User: The target is dihydrofolate reductase from Bacillales: MLTFIWAQDKDGYIGKDNTMPWRLPADLQHFKKETNGHTIVMGRKTYESIGKALPNRENLVLTRDPNYSLADAKVLYDKAEVLEIARDKQVYITGGAEIYRLFLEDADALVVTHVEAYCGGDTIFPEFDWQNWRLVKREDGVRDEKNDLDYWYGWYEKKTHA

The starting design is an 85-residue minibinder: PSPEEMRAAGYTEEQIREAERLVERMEELIKELRERGPSKELVAEMRLVKFQYDILFGDVSPEELEKLLNEMQELIKEAEEVLSQ

Predicted structure:
Amino acid sequence: MLTFIWAQDKDGYIGKDNTMPWRLPADLQHFKKETNGHTIVMGRKTYESIGKALPNRENLVLTRDPNYSLADAKVLYDKAEVLEIARDKQVYITGGAEIYRLFLEDADALVVTHVEAYCGGDTIFPEFDWQNWRLVKREDGVRDEKNDLDYWYGWYEKKTHA
Amino acid sequence: PSPEEMRAAGYTEEQIREAERLVERMEELIKELRERGPSKELVAEMRLVKFQYDILFGDVSPEELEKLLNEMQELIKEAEEVLSQ
Repeated sequence: MLTFIWAQDKDGYIGKDNTMPWRLPADLQHFKKETNGHTIVMGRKTYESIGKALPNRENLVLTRDPNYSLADAKVLYDKAEVLEIARDKQVYITGGAEIYRLFLEDADALVVTHVEAYCGGDTIFPEFDWQNWRLVKREDGVRDEKNDLDYWYGWYEKKTHA
Repeated sequence: PSPEEMRAAGYTEEQIREAERLVERMEELIKELRERGPSKELVAEMRLVKFQYDILFGDVSPEELEKLLNEMQELIKEAEEVLSQ
């Protein structure tokens, strides 16, 4: 099962200079809760921005560079390898934008954090046809001293094309 | 967070050392910003270090560290505004 997980602002921007332009600790906890014990797939740029593999998850890094290798994560060179793994496991695509774009037609589910603010990002999520997706669960975030933005989580399933 | 708090939360000694290094680096970058003013390179490093801390350790942080992270974010915003002019 291939699931996209990301956070976006009101304009659909997902980043600025390869980093998040907002601070929501609750969203970091949400990401950990959704992905712990599962497999995550990220691009090389996203891996290098983090600087290491994330704990308690199988970390896969996708790149076209056949000479790229890592000590703490498995490097894949072909989209097909990810799809094969997703037949037997829960696999989360965690970005960046190029990796989301690569798997756009293969996604089975979405987990999206909606930040209800304009945060000034420079990286837009791929042109996404939301008409193909049904919201199946919503959870509203709690605004507090540490999480001083309005936000909510949406779980989506792909609609059938009948 | 203190090393003892992180150890109690199940972090390894290597993770604790990395968290301490990132906090120290954030403090150094803030000091440099205040002493020398903004540059594109300095702000980019501040963003990167803050992002690294957030994704690795930022889901649970003590109150004093939350203040540091919020201060860093505000300083980055202010610096970027100056540089965009």

Where does it sit?

Reply: Its third helix sets Leu48, Phe51 and Ile55 against a patch formed by target Thr19, Met20, Ser49, Ile50 and Leu54. Nearby, binder Asp54 and Glu66 form salt bridges with target Arg23. All structures and binding changes here are computed predictions, not observations.

User: Would you expect p.Gly58Ala + p.Glu80Lys to destabilise the complex?

Reply: Yes, probably severely. Binder Gly58, in the loop after helix 3, grazes target Arg23, Pro25 and Leu28, while Glu80, in helix 4, pairs with target Lys16. The variant has no reliable pose. Alanine may crowd the loop, or lysine may repel Lys16, but the effects cannot be separated. The starting design remains the baseline.

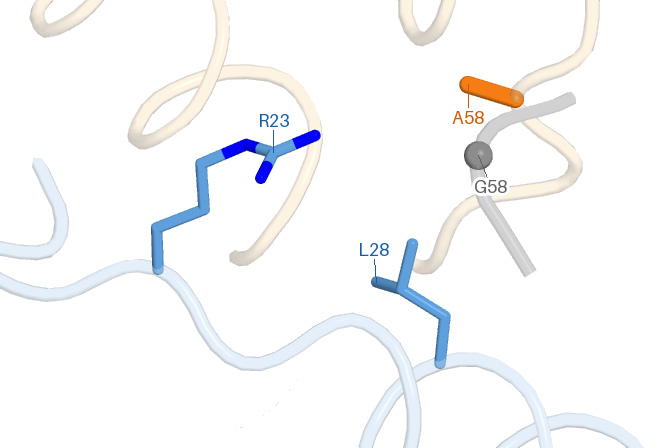
Binder p.Gly58Ala, with the old residue gray, the new one orange, and target Arg23 and Leu28 blue. Throughout, dashed lines are the polar contacts of just the one model drawn; some don't hold up in repeat predictions, and the text doesn't count them.

User: After p.Lys50Arg, does the binder bind more or less avidly?

Reply: More avidly, the prediction suggests. Both side chains put a positive charge on helix 3 near target Arg23, but arginine also packs against it. Flat guanidinium groups can stack despite like charges, which may explain the gain. Among other shifts, binder Arg47 gains a salt bridge to target Asp17. This becomes the baseline.

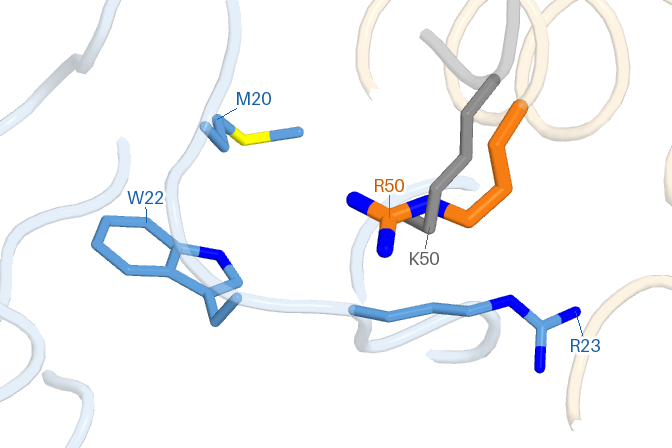
Binder p.Lys50Arg with target Met20, Trp22 and Arg23.

User: How does p.Leu69Met alter the interaction?

Reply: The predicted interaction is enhanced. Binder Leu69, in helix 4, rests on target Arg23, whereas methionine hardly reaches it, so the local contact does not explain the gain. Elsewhere, binder Glu14 and Lys40 gain salt bridges to target Lys52 and Asp17, while binder Glu80 loses its own. Met69 joins the baseline.

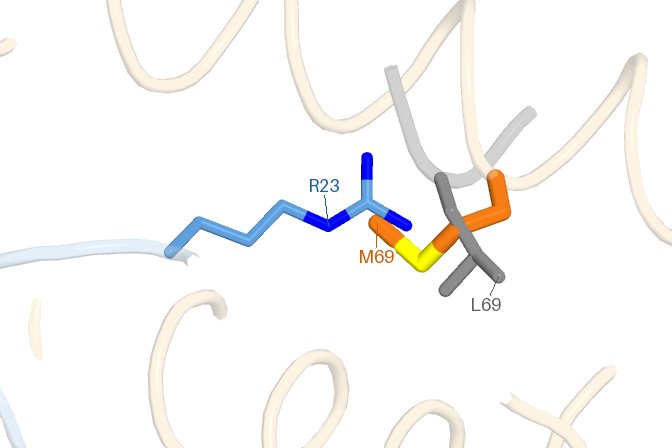
Binder p.Leu69Met with target Arg23.

User: Is p.Ile55Val tolerated without loss of affinity?

Reply: No, predicted affinity falls. In the baseline, binder Ile55 nestles among target Leu28, Phe31, Lys32, Ile50 and Leu54, with a backbone hydrogen bond to Lys32. Valine, one carbon smaller, only skims Leu28, Ile50 and Leu54, probably leaving this largely hydrophobic patch underfilled. Ile55 stays.

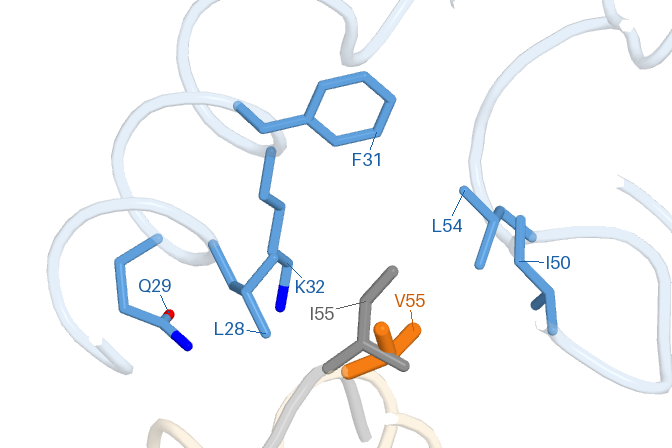
Binder p.Ile55Val with target Leu28, Phe31, Lys32, Ile50 and Leu54.

User: Would you expect p.Leu48Met to destabilise the complex?

Reply: Yes, the complex is likely destabilised. Binder Leu48 lies against target Ser49, and methionine reaches target Thr19 as well. The added contact does not account for the loss, though ordering a more flexible side chain may carry a cost. Leu48 stays.

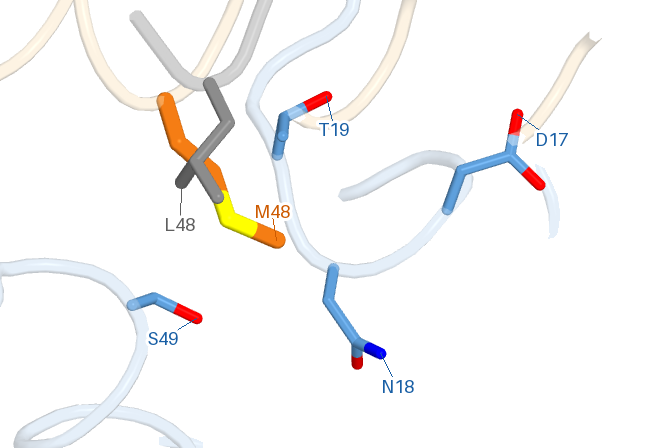
Binder p.Leu48Met with target Asp17, Asn18, Thr19 and Ser49.

User: After p.Ser2Leu + p.Leu56His, is binding more or less avid?

Reply: More avid, as modelled. Binder position 2, in helix 1, has no lasting target contact with either side chain. In helix 3, Leu56 only brushes target Lys32 and Lys52, whereas histidine lies against Lys52 and hydrogen-bonds to the backbone of target Ile50. A ring that both packs and bonds plausibly suits this spot, though this step isolates neither mutation. Both enter the baseline.

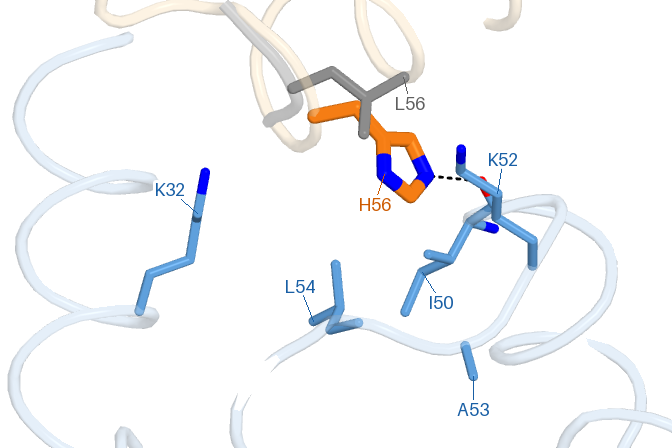
Binder p.Leu56His with target Lys32, Ile50, Lys52, Ala53 and Leu54.

User: State how p.Phe51Asn alters the interaction.

Reply: The computed interaction is greatly diminished. Binder Phe51 spans target Thr19, Met20, Leu28, Ser49 and Ile50. Small, polar asparagine makes only glancing contact with Met20, Leu28 and Ser49, suggesting that the ring is a central hydrophobic anchor. The baseline stands.

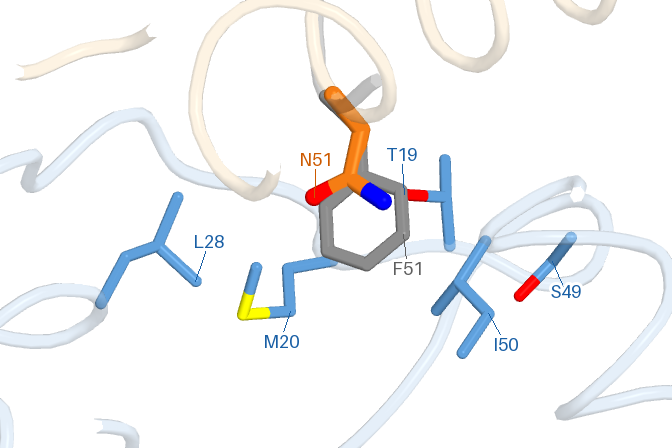
Binder p.Phe51Asn with target Thr19, Met20, Leu28, Ser49 and Ile50.

User: Is p.Arg50Tyr + p.Phe51Arg tolerated without loss of affinity?

Reply: No, a large loss is predicted. Binder Tyr50 gives up most of arginine's contact with target Arg23. Binder Arg51 trades the ring's broad packing for contacts with target Asn18 and Ser49, including a hydrogen bond to the Asn18 backbone, and the pose shifts. Either mutation may contribute, and neither is kept.

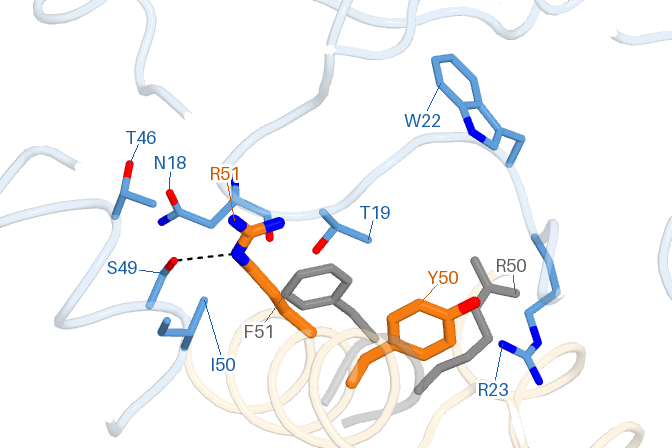
Binder p.Arg50Tyr + p.Phe51Arg with target Asn18, Thr19, Arg23, Ser49 and Ile50.

User: Would you expect p.Met69Phe to destabilise the complex?

Reply: No, stability likely stays about the same. In the current baseline, binder Met69 leans on target Arg23, and phenylalanine does likewise. There seems to be room for a ring but no benefit from it, so Met69 stays.

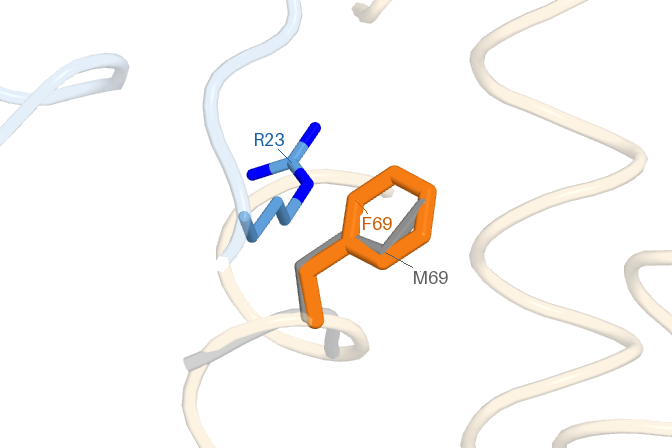
Binder p.Met69Phe with target Arg23.

User: After p.Ser61Asp, does the binder bind more or less avidly?

Reply: Apparently neither; predicted binding is about unchanged. Binder Ser61, in the loop, makes a backbone hydrogen bond to target Lys146. Aspartate instead packs against that lysine and forms a salt bridge, perhaps an even trade once the cost of shedding water is paid. Ser61 stays.

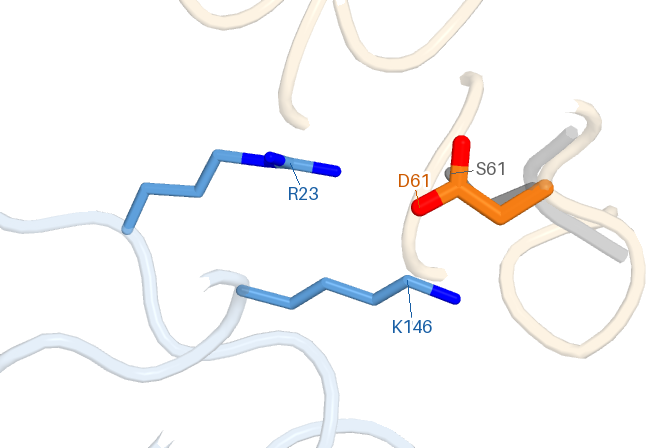
Binder p.Ser61Asp with target Arg23 and Lys146.

User: How does p.Leu48Phe alter the interaction?

Reply: It is predicted to be sharply diminished. Binder Leu48 now touches target Thr19 and Ser49, but phenylalanine keeps only Ser49. Farther away, binder Glu66 and Met69 lose their respective salt bridge and packing with target Arg23. The bulky ring may disturb how the helices sit. Leu48 stays.

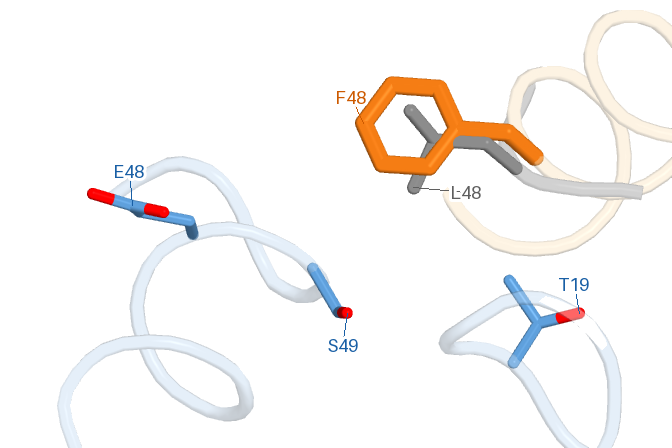
Binder p.Leu48Phe with target Thr19, Glu48 and Ser49.

User: Is p.Asp59Glu tolerated without loss of affinity?

Reply: Yes, with expected affinity essentially unchanged. Binder Asp59, in the loop, just grazes target Gln29, while the longer glutamate forms a salt bridge with target Lys32. Competition from water may leave that pairing worth little. Asp59 stays.

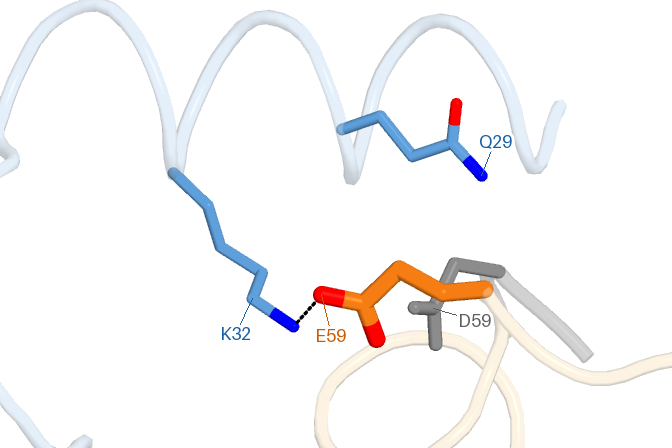
Binder p.Asp59Glu with target Gln29 and Lys32.

User: Would you expect p.Phe51Arg + p.Glu80Asp to destabilise the complex?

Reply: Yes, likely by a wide margin. Binder Asp80 preserves the salt bridge to target Lys16 that Glu80 makes in this baseline. Binder Arg51, however, replaces the ring's packing with a hydrogen bond to target Ser49. Lost hydrophobic contact would fit the asparagine result, although a cost from Asp80 cannot be excluded. Neither is kept.

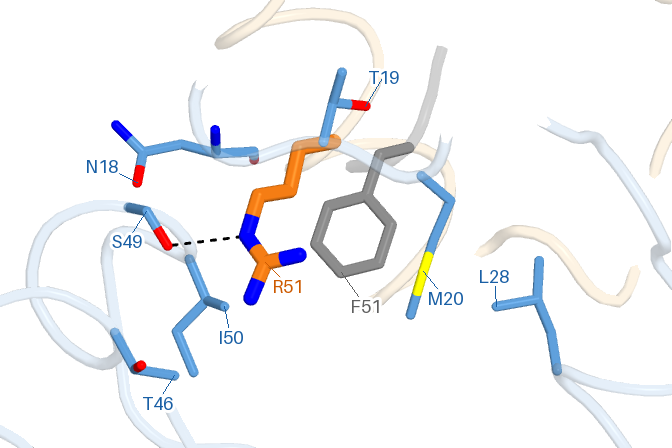
Binder p.Phe51Arg with target Thr19, Met20, Leu28, Ser49 and Ile50.

User: After p.Leu48Glu + p.Phe51Tyr, is binding more or less avid?

Reply: Far less avid, by prediction. Binder Leu48 and Phe51 both cover target Thr19 and Ser49, but the variant cannot be placed with confidence, so its contacts are unknown. Burying either a carboxylate or an added hydroxyl here could be costly. The baseline stands.

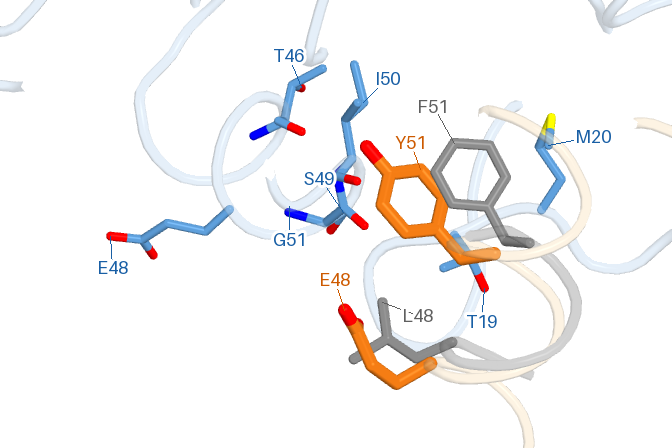
Binder p.Leu48Glu + p.Phe51Tyr laid onto the baseline pose, with target Thr19, Met20, Ser49 and Ile50.

User: State how p.Gly58Arg alters the interaction.

Reply: The modelled interaction is greatly diminished. Binder Gly58 scarcely contacts target Gln29, yet arginine leaves no dependable pose. The loop may need glycine's small size or backbone freedom, which would also fit the earlier step containing alanine. Gly58 stays.

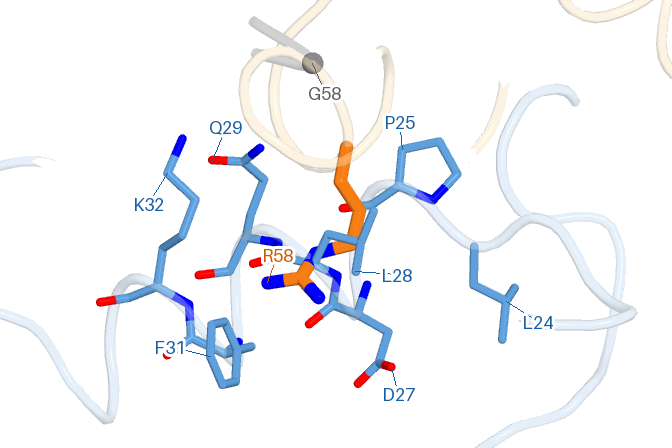
Binder p.Gly58Arg laid onto the baseline pose, with target Pro25, Leu28, Gln29 and Lys32.

User: Which design is best overall?

Reply: The baseline carrying p.Ser2Leu + p.Lys50Arg + p.Leu56His + p.Leu69Met. It is predicted to bind far better than the start, with a confidently modelled interface.

Its sequence is: PLPEEMRAAGYTEEQIREAERLVERMEELIKELRERGPSKELVAEMRLVRFQYDIHFGDVSPEELEKLMNEMQELIKEAEEVLSQ

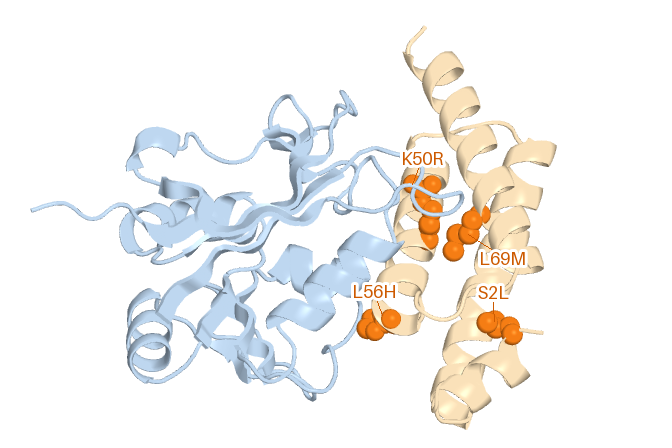
The final complex, with the target pale blue, the binder pale orange and side chains that differ from the start as orange spheres.

User: What does this target want from a binder?

Reply: The predictions favor a closely fitted hydrophobic face on binder helix 3: Phe51 against target Met20, Leu28 and Ile50, Ile55 reaching target Phe31 and Leu54, and Leu48 over target Thr19 and Ser49.

Around target Arg23, they favor arginine over lysine at binder position 50 and methionine over leucine at 69, where phenylalanine does about as well, with binder Asp54 and Glu66 supplying opposite charge. Binder His56 adds a hydrogen bond to the target backbone, though its benefit appears only alongside Leu2.

They give no clear reward for new salt bridges from binder positions 59 and 61. They disfavor polar or charged replacements for Phe51, shortening Ile55, longer or bulkier side chains at 48, and replacing the loop's Gly58.